# Editing a minibinder against an Azospirillum acyl carrier protein

The starting design is a 90-residue helical minibinder, modelled with its first three helices against an acyl carrier protein from Azospirillum. All structures and effects on binding here come from computer prediction, not measurement.

Target: MTTTQDLDHALVGLFETDLNVAVPSADTDLLEGGLLNSVTFVELVMLLEERFGVTVPIDDIEVEQFRTIHQIALFVGSLLADQRRVAAA

Starting design: PSKEAIEKIERIYQLMITFDIKLAEKGYKIKIIKEDDEEYKESLRNLLIRIFGENGELSEEEIDKIVDEFMKRFKKFKKELKEELKKENQ

I label target residues as such; all others are the binder's. On helix 1, I12, L15 and M16 gather around target V42, F19 nestles among target L31, L36, N37, S38, F41 and V63, and R11 forms a salt bridge with target E49. On helix 2, Y28 lies against target L31 and E32. Helix 3 covers target V39, V42 and M46, with R50 pairing with target E43.

Each candidate is made from, and compared with, the best design so far, which I call the working design.

## M16L/L23M/K78L

Grafting M16L/L23M/K78L onto the starting design leaves its predicted grip about the same. L16 keeps methionine's contacts with target S38 and V42 and adds target V39. M23 covers target L31 and V63 as leucine does, and position 78 is off the interface. These hydrophobic swaps seem tolerated, but none is kept.

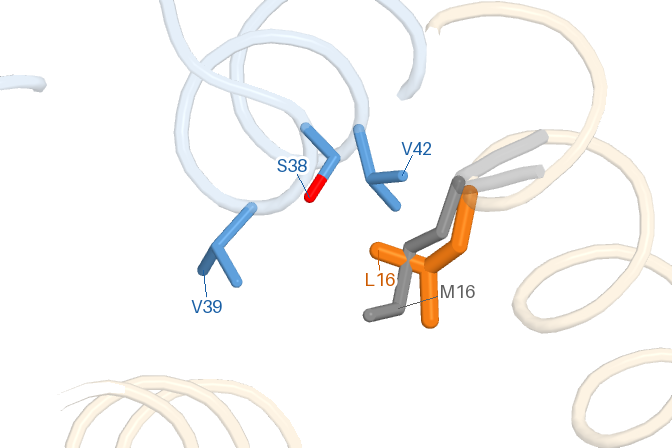
M16L beside target S38, V39 and V42, with the old side chain gray, the new one orange and target residues blue. These views use one predicted model apiece and draw its polar contacts as dashes; a bond that most other predictions lack is treated as absent in the text.

## R11N/D20L/L23F

Predicted binding under R11N/D20L/L23F is impaired. Short, neutral asparagine loses arginine's salt bridge to target E49, its hydrogen bond to the backbone of target V56 and its contact with target I58. L20 drops a faint contact with target S38. F23 keeps target L31 but leaves target V63, as do F19 and K22. Losses at either end of this stretch of helix could be responsible.

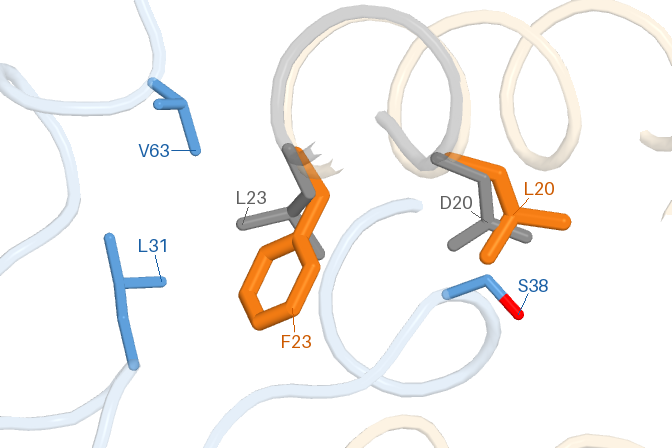
L23F and D20L with target L31, S38 and V63.

## L23M/K31V/S43N

With L23M/K31V/S43N in place, the binder is predicted to outperform the working design. M23 retains the same partners, V31 newly grazes target L31, E32 and G34, and N43 only brushes target V39, where serine sits more snugly. Elsewhere, D20 gains a hydrogen bond to target S38 and E35 one to target N37, while R11 lets go of target V56 and I58.

The new polar contacts may explain the gain, but no edit can be singled out. All three carry forward.

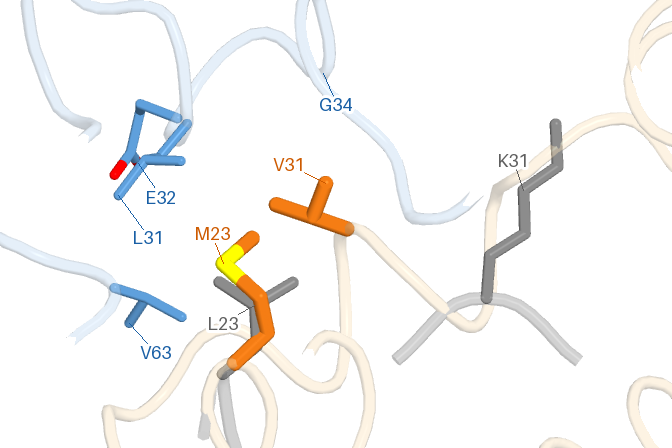
L23M and K31V with target L31, E32, G34 and V63.

## F19K/D20T/L47D/R50I

F19K/D20T/L47D/R50I has a strongly negative effect on predicted engagement. The model cannot place this binder reliably, so only the old contacts can guide us. Charges replace F19, beside target F41 and V63, and L47, over target V39 and V42. Burying them would probably be costly. The edits also remove D20's hydrogen bond and R50's salt bridge.

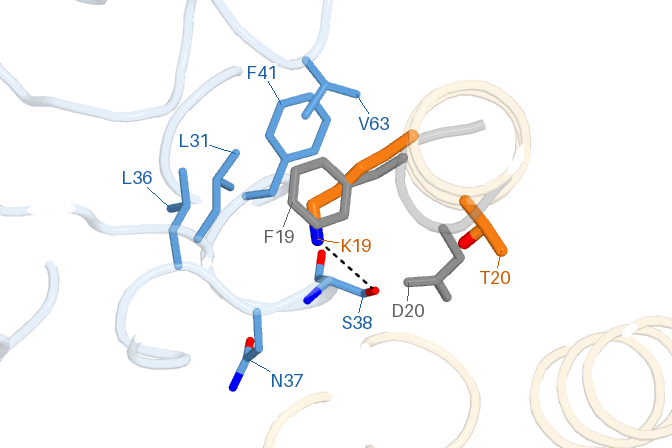
F19K and D20T with target L31, L36, N37, S38, F41 and V63.

## Y28F/N43Q/R50K/I51T

Relative to the working design, Y28F/N43Q/R50K/I51T is predicted to bind better. F28 keeps its ring against target L31 and E32, giving up tyrosine's hydrogen bonds to target E64 and R67. Q43, one carbon longer than asparagine, hydrogen-bonds to target N37 and rests against target V39. K50 preserves the salt bridge to target E43, T51 still meets target M46, and R11 regains its bond to the backbone of target V56.

Glutamine's reach is a plausible contributor, though it is not tested alone. All four edits join the working design.

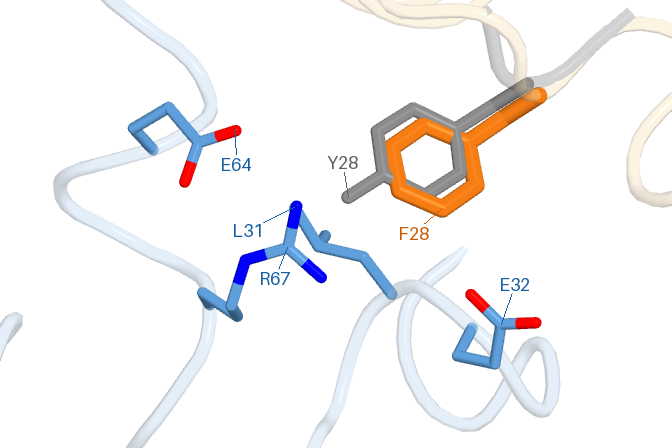
Y28F with target L31, E32, E64 and R67.

## E10K/M16L/E80K

The E10K/M16L/E80K candidate is expected to show weaker binding than the working design. Neither charge reversal touches the target. L16 again adds target V39, but L15 loses target F41, and E35 and Y40 lose their links to target N37. Branched leucine may subtly shift the fit, or the added positive charge may matter.

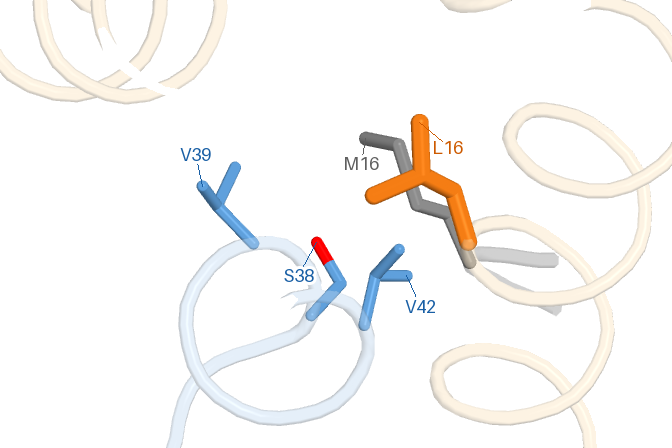
M16L with target S38, V39 and V42.

## K8R/D20N/K26R/E39D

Adding K8R/D20N/K26R/E39D loosens the modelled grip. R26 gains a salt bridge to target E62 while staying against target V63, and R8 skims target M46. N20 is as marginal at target S38 as the aspartate now is, and D39 makes no lasting contact. L44 loses target V39, but otherwise the contacts do little to explain the decline.

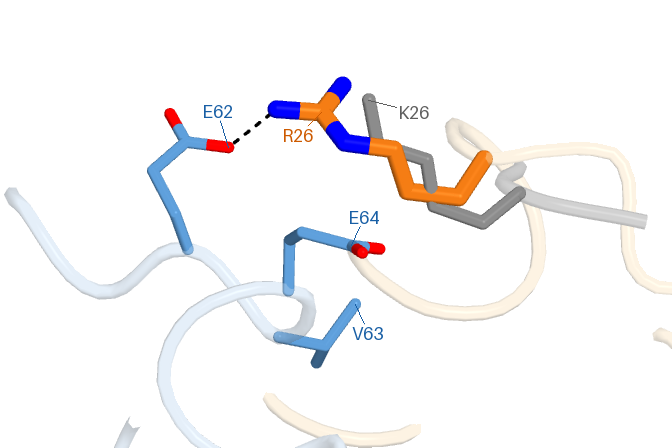
K26R with target E62, V63 and E64.

## K8R/D20N/D37V/S59T

Binding under K8R/D20N/D37V/S59T is predicted to be severely impaired. N20 now hydrogen-bonds to target S38, R8 again skims target M46, and positions 37 and 59 are outside the interface. L44 once more leaves target V39. These small changes do not explain so large a drop. The K8R/D20N pair shared with the previous candidate is suspect, and valine might also disturb helix 3.

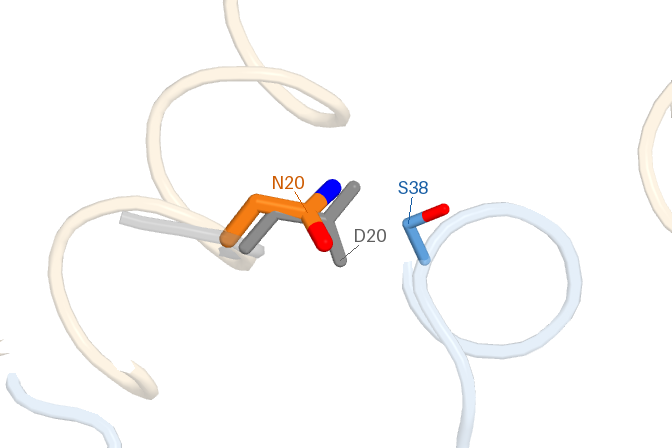
D20N beside target S38.

## I12E/L15F/F19D/L44Y

With I12E/L15F/F19D/L44Y, the binder falls far below the working design in the prediction, and no trustworthy complex emerges. I12 normally covers target V42 and M46, and F19 occupies the patch around target F41. Carboxylates are poor replacements on such nonpolar surfaces. The larger rings at 15 and 44 may also crowd target V42 and V39, respectively.

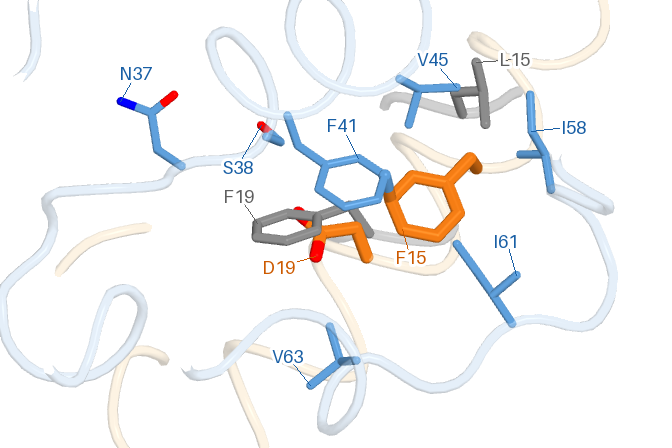
F19D and L15F with target N37, S38, F41, V45, I58, I61 and V63.

## E10K/M16L/K65E

E10K/M16L/K65E reduces predicted engagement. Positions 10 and 65 stay clear of the target, and L16 picks up target V39 as before. K26 loses target V63, while E35 and Y40 again part from target N37. The two charge swaps cancel, so net charge cannot account for this decline.

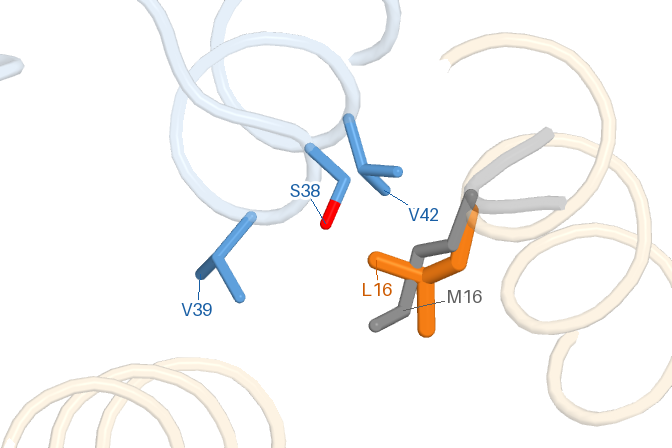
M16L against target S38, V39 and V42.

## Q14L/M16L/E39D

Q14L/M16L/E39D is predicted to bind much worse than the working design. L14 only grazes target I58, as glutamine does, so the extra hydrophobicity seems to buy little. D39 stays out of contact. L16 adds target V39 and I32 reaches target N37 and S38, but L15 loses target F41, and E35 and Y40 lose target N37. The size of the drop is hard to explain from these exchanges.

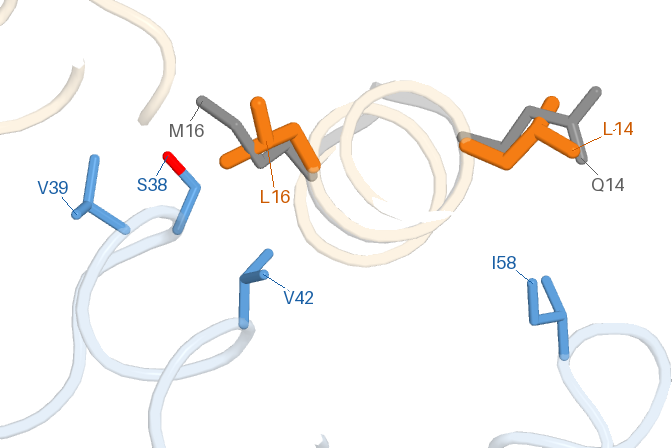
M16L and Q14L with target S38, V39, V42 and I58.

## R11K/M16L/D20Q/Y40F

R11K/M16L/D20Q/Y40F is expected to give weaker binding. K11 keeps the salt bridge to target E49 but not the bond to the backbone of target V56. F40 retains target V39 but leaves target N37 and, lacking a hydroxyl, cannot hydrogen-bond to target S38. Q20 and E35 bond to that serine instead, with E35 abandoning target N37. L16 adds its usual contact. The rearranged polar network may simply be a poorer one.

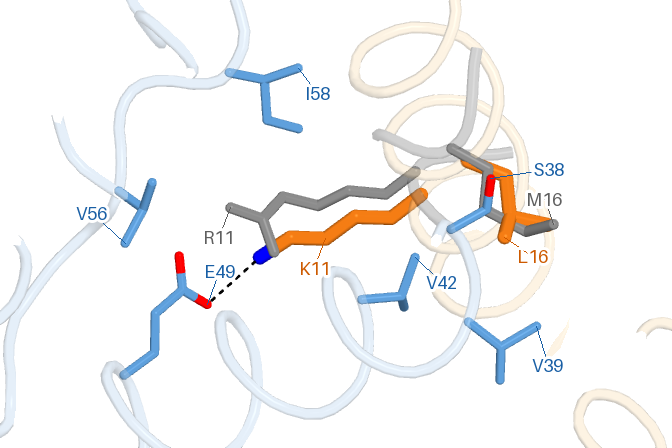
M16L and R11K with target S38, V39, V42, E49, V56 and I58.

## M16L/I17Q/K41R

Introducing M16L/I17Q/K41R greatly weakens the computed grip. Only L16 touches the target, again adding target V39. L15 loses target F41, L44 loses target V39, and E35's bond to target N37 disappears. I17 might support the binder's own fold, which glutamine could unsettle, but the contacts cannot establish that.

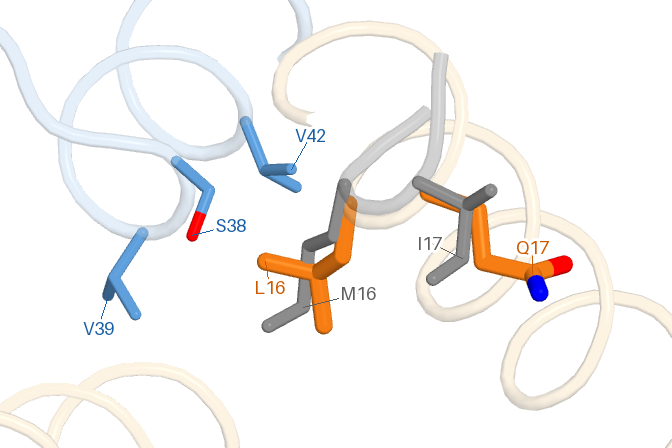
M16L next to target S38, V39 and V42.

## M16L/I21K/V31K/E61K

Modelled binding under M16L/I21K/V31K/E61K is impaired. Restoring K31 removes valine's light contacts with target L31, E32 and G34, while positions 21 and 61 make none. L16 reaches target V39, but L15 loses target F41, K26 loses target V63 and E35 loses its bond to target N37.

M16L accompanies a decline every time it is tried on this working design, although the candidate carrying it on the starting design holds level. Its effect may depend on context, but it is never isolated.

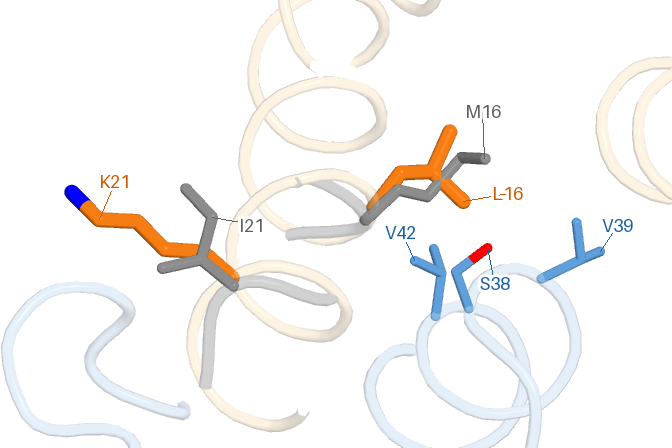
M16L alongside target S38, V39 and V42.

## F19M/F28R/Y40W

Carrying F19M/F28R/Y40W, the binder is predicted to underperform badly. M19 keeps target L31, F41 and V63 but loses target L36, N37 and S38, suggesting that a flexible chain fills this site less well than a ring. R28 pairs with target E32, yet leaves target L31 and approaches the like-charged target R67. W40 retains target S38 and V39 but loses target N37. K50's salt bridge also goes, and K22's new contacts with target D59 and I61 apparently cannot compensate.

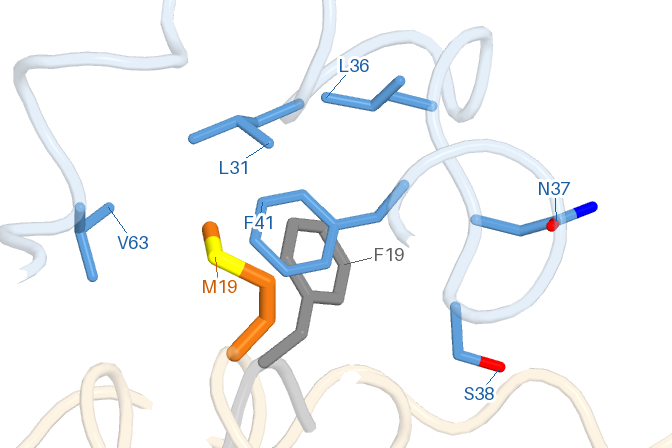
F19M with target L31, L36, N37, S38, F41 and V63.

## K22R/M23S/F28Y

K22R/M23S/F28Y is predicted to bind worse than the working design. R22 adds a hydrogen bond to the backbone of target I61, and Y28 contacts target V63 and hydrogen-bonds to target E64. However, little S23 loses target L31 and scarcely reaches target V63, while E35 and L44 lose target N37 and V39, respectively. The lost hydrophobic cover may outweigh the polar gains.

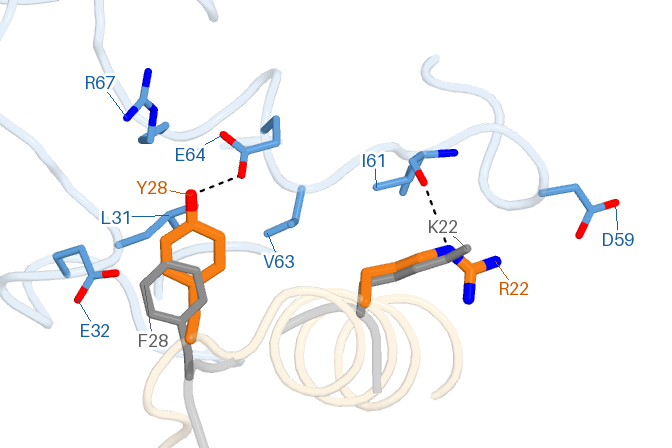
F28Y and K22R with target L31, E32, D59, I61, V63, E64 and R67.

## The resulting design

The best design overall carries L23M/Y28F/K31V/S43Q/R50K/I51T. It is predicted to bind far better than the start, with a confidently modelled interface.

Final sequence: PSKEAIEKIERIYQLMITFDIKMAEKGFKIVIIKEDDEEYKEQLRNLLIKTFGENGELSEEEIDKIVDEFMKRFKKFKKELKEELKKENQ

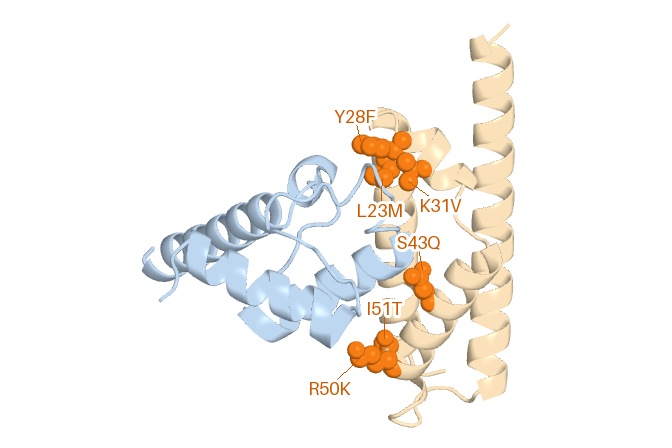
The final complex, with the target pale blue, the binder pale orange and side chains that differ from the start as orange spheres.

## What this target wants

The predictions favor a hydrophobic center: I12, L15, M16 and L47 around target V42, and an aromatic F19 beside target F41 and V63. Next to it, they favor methionine or leucine at 23 and a ring at 28, covering target L31.

Around that center, they favor arginine at 11 for target E49 and the V56 backbone, and a positive residue at 50 for target E43. E35, Y40 and Q43 supply hydrogen bonds to target N37 and S38, while L44 covers target V39.

Since the edits come in groups, the warnings are inferences. The predictions argue against charges at 12, 19 or 47, a tiny side chain at 23, arginine at 28 and M16L in the final background. An extra hydrogen bond or salt bridge is no guarantee of better predicted binding, especially when existing contacts slip.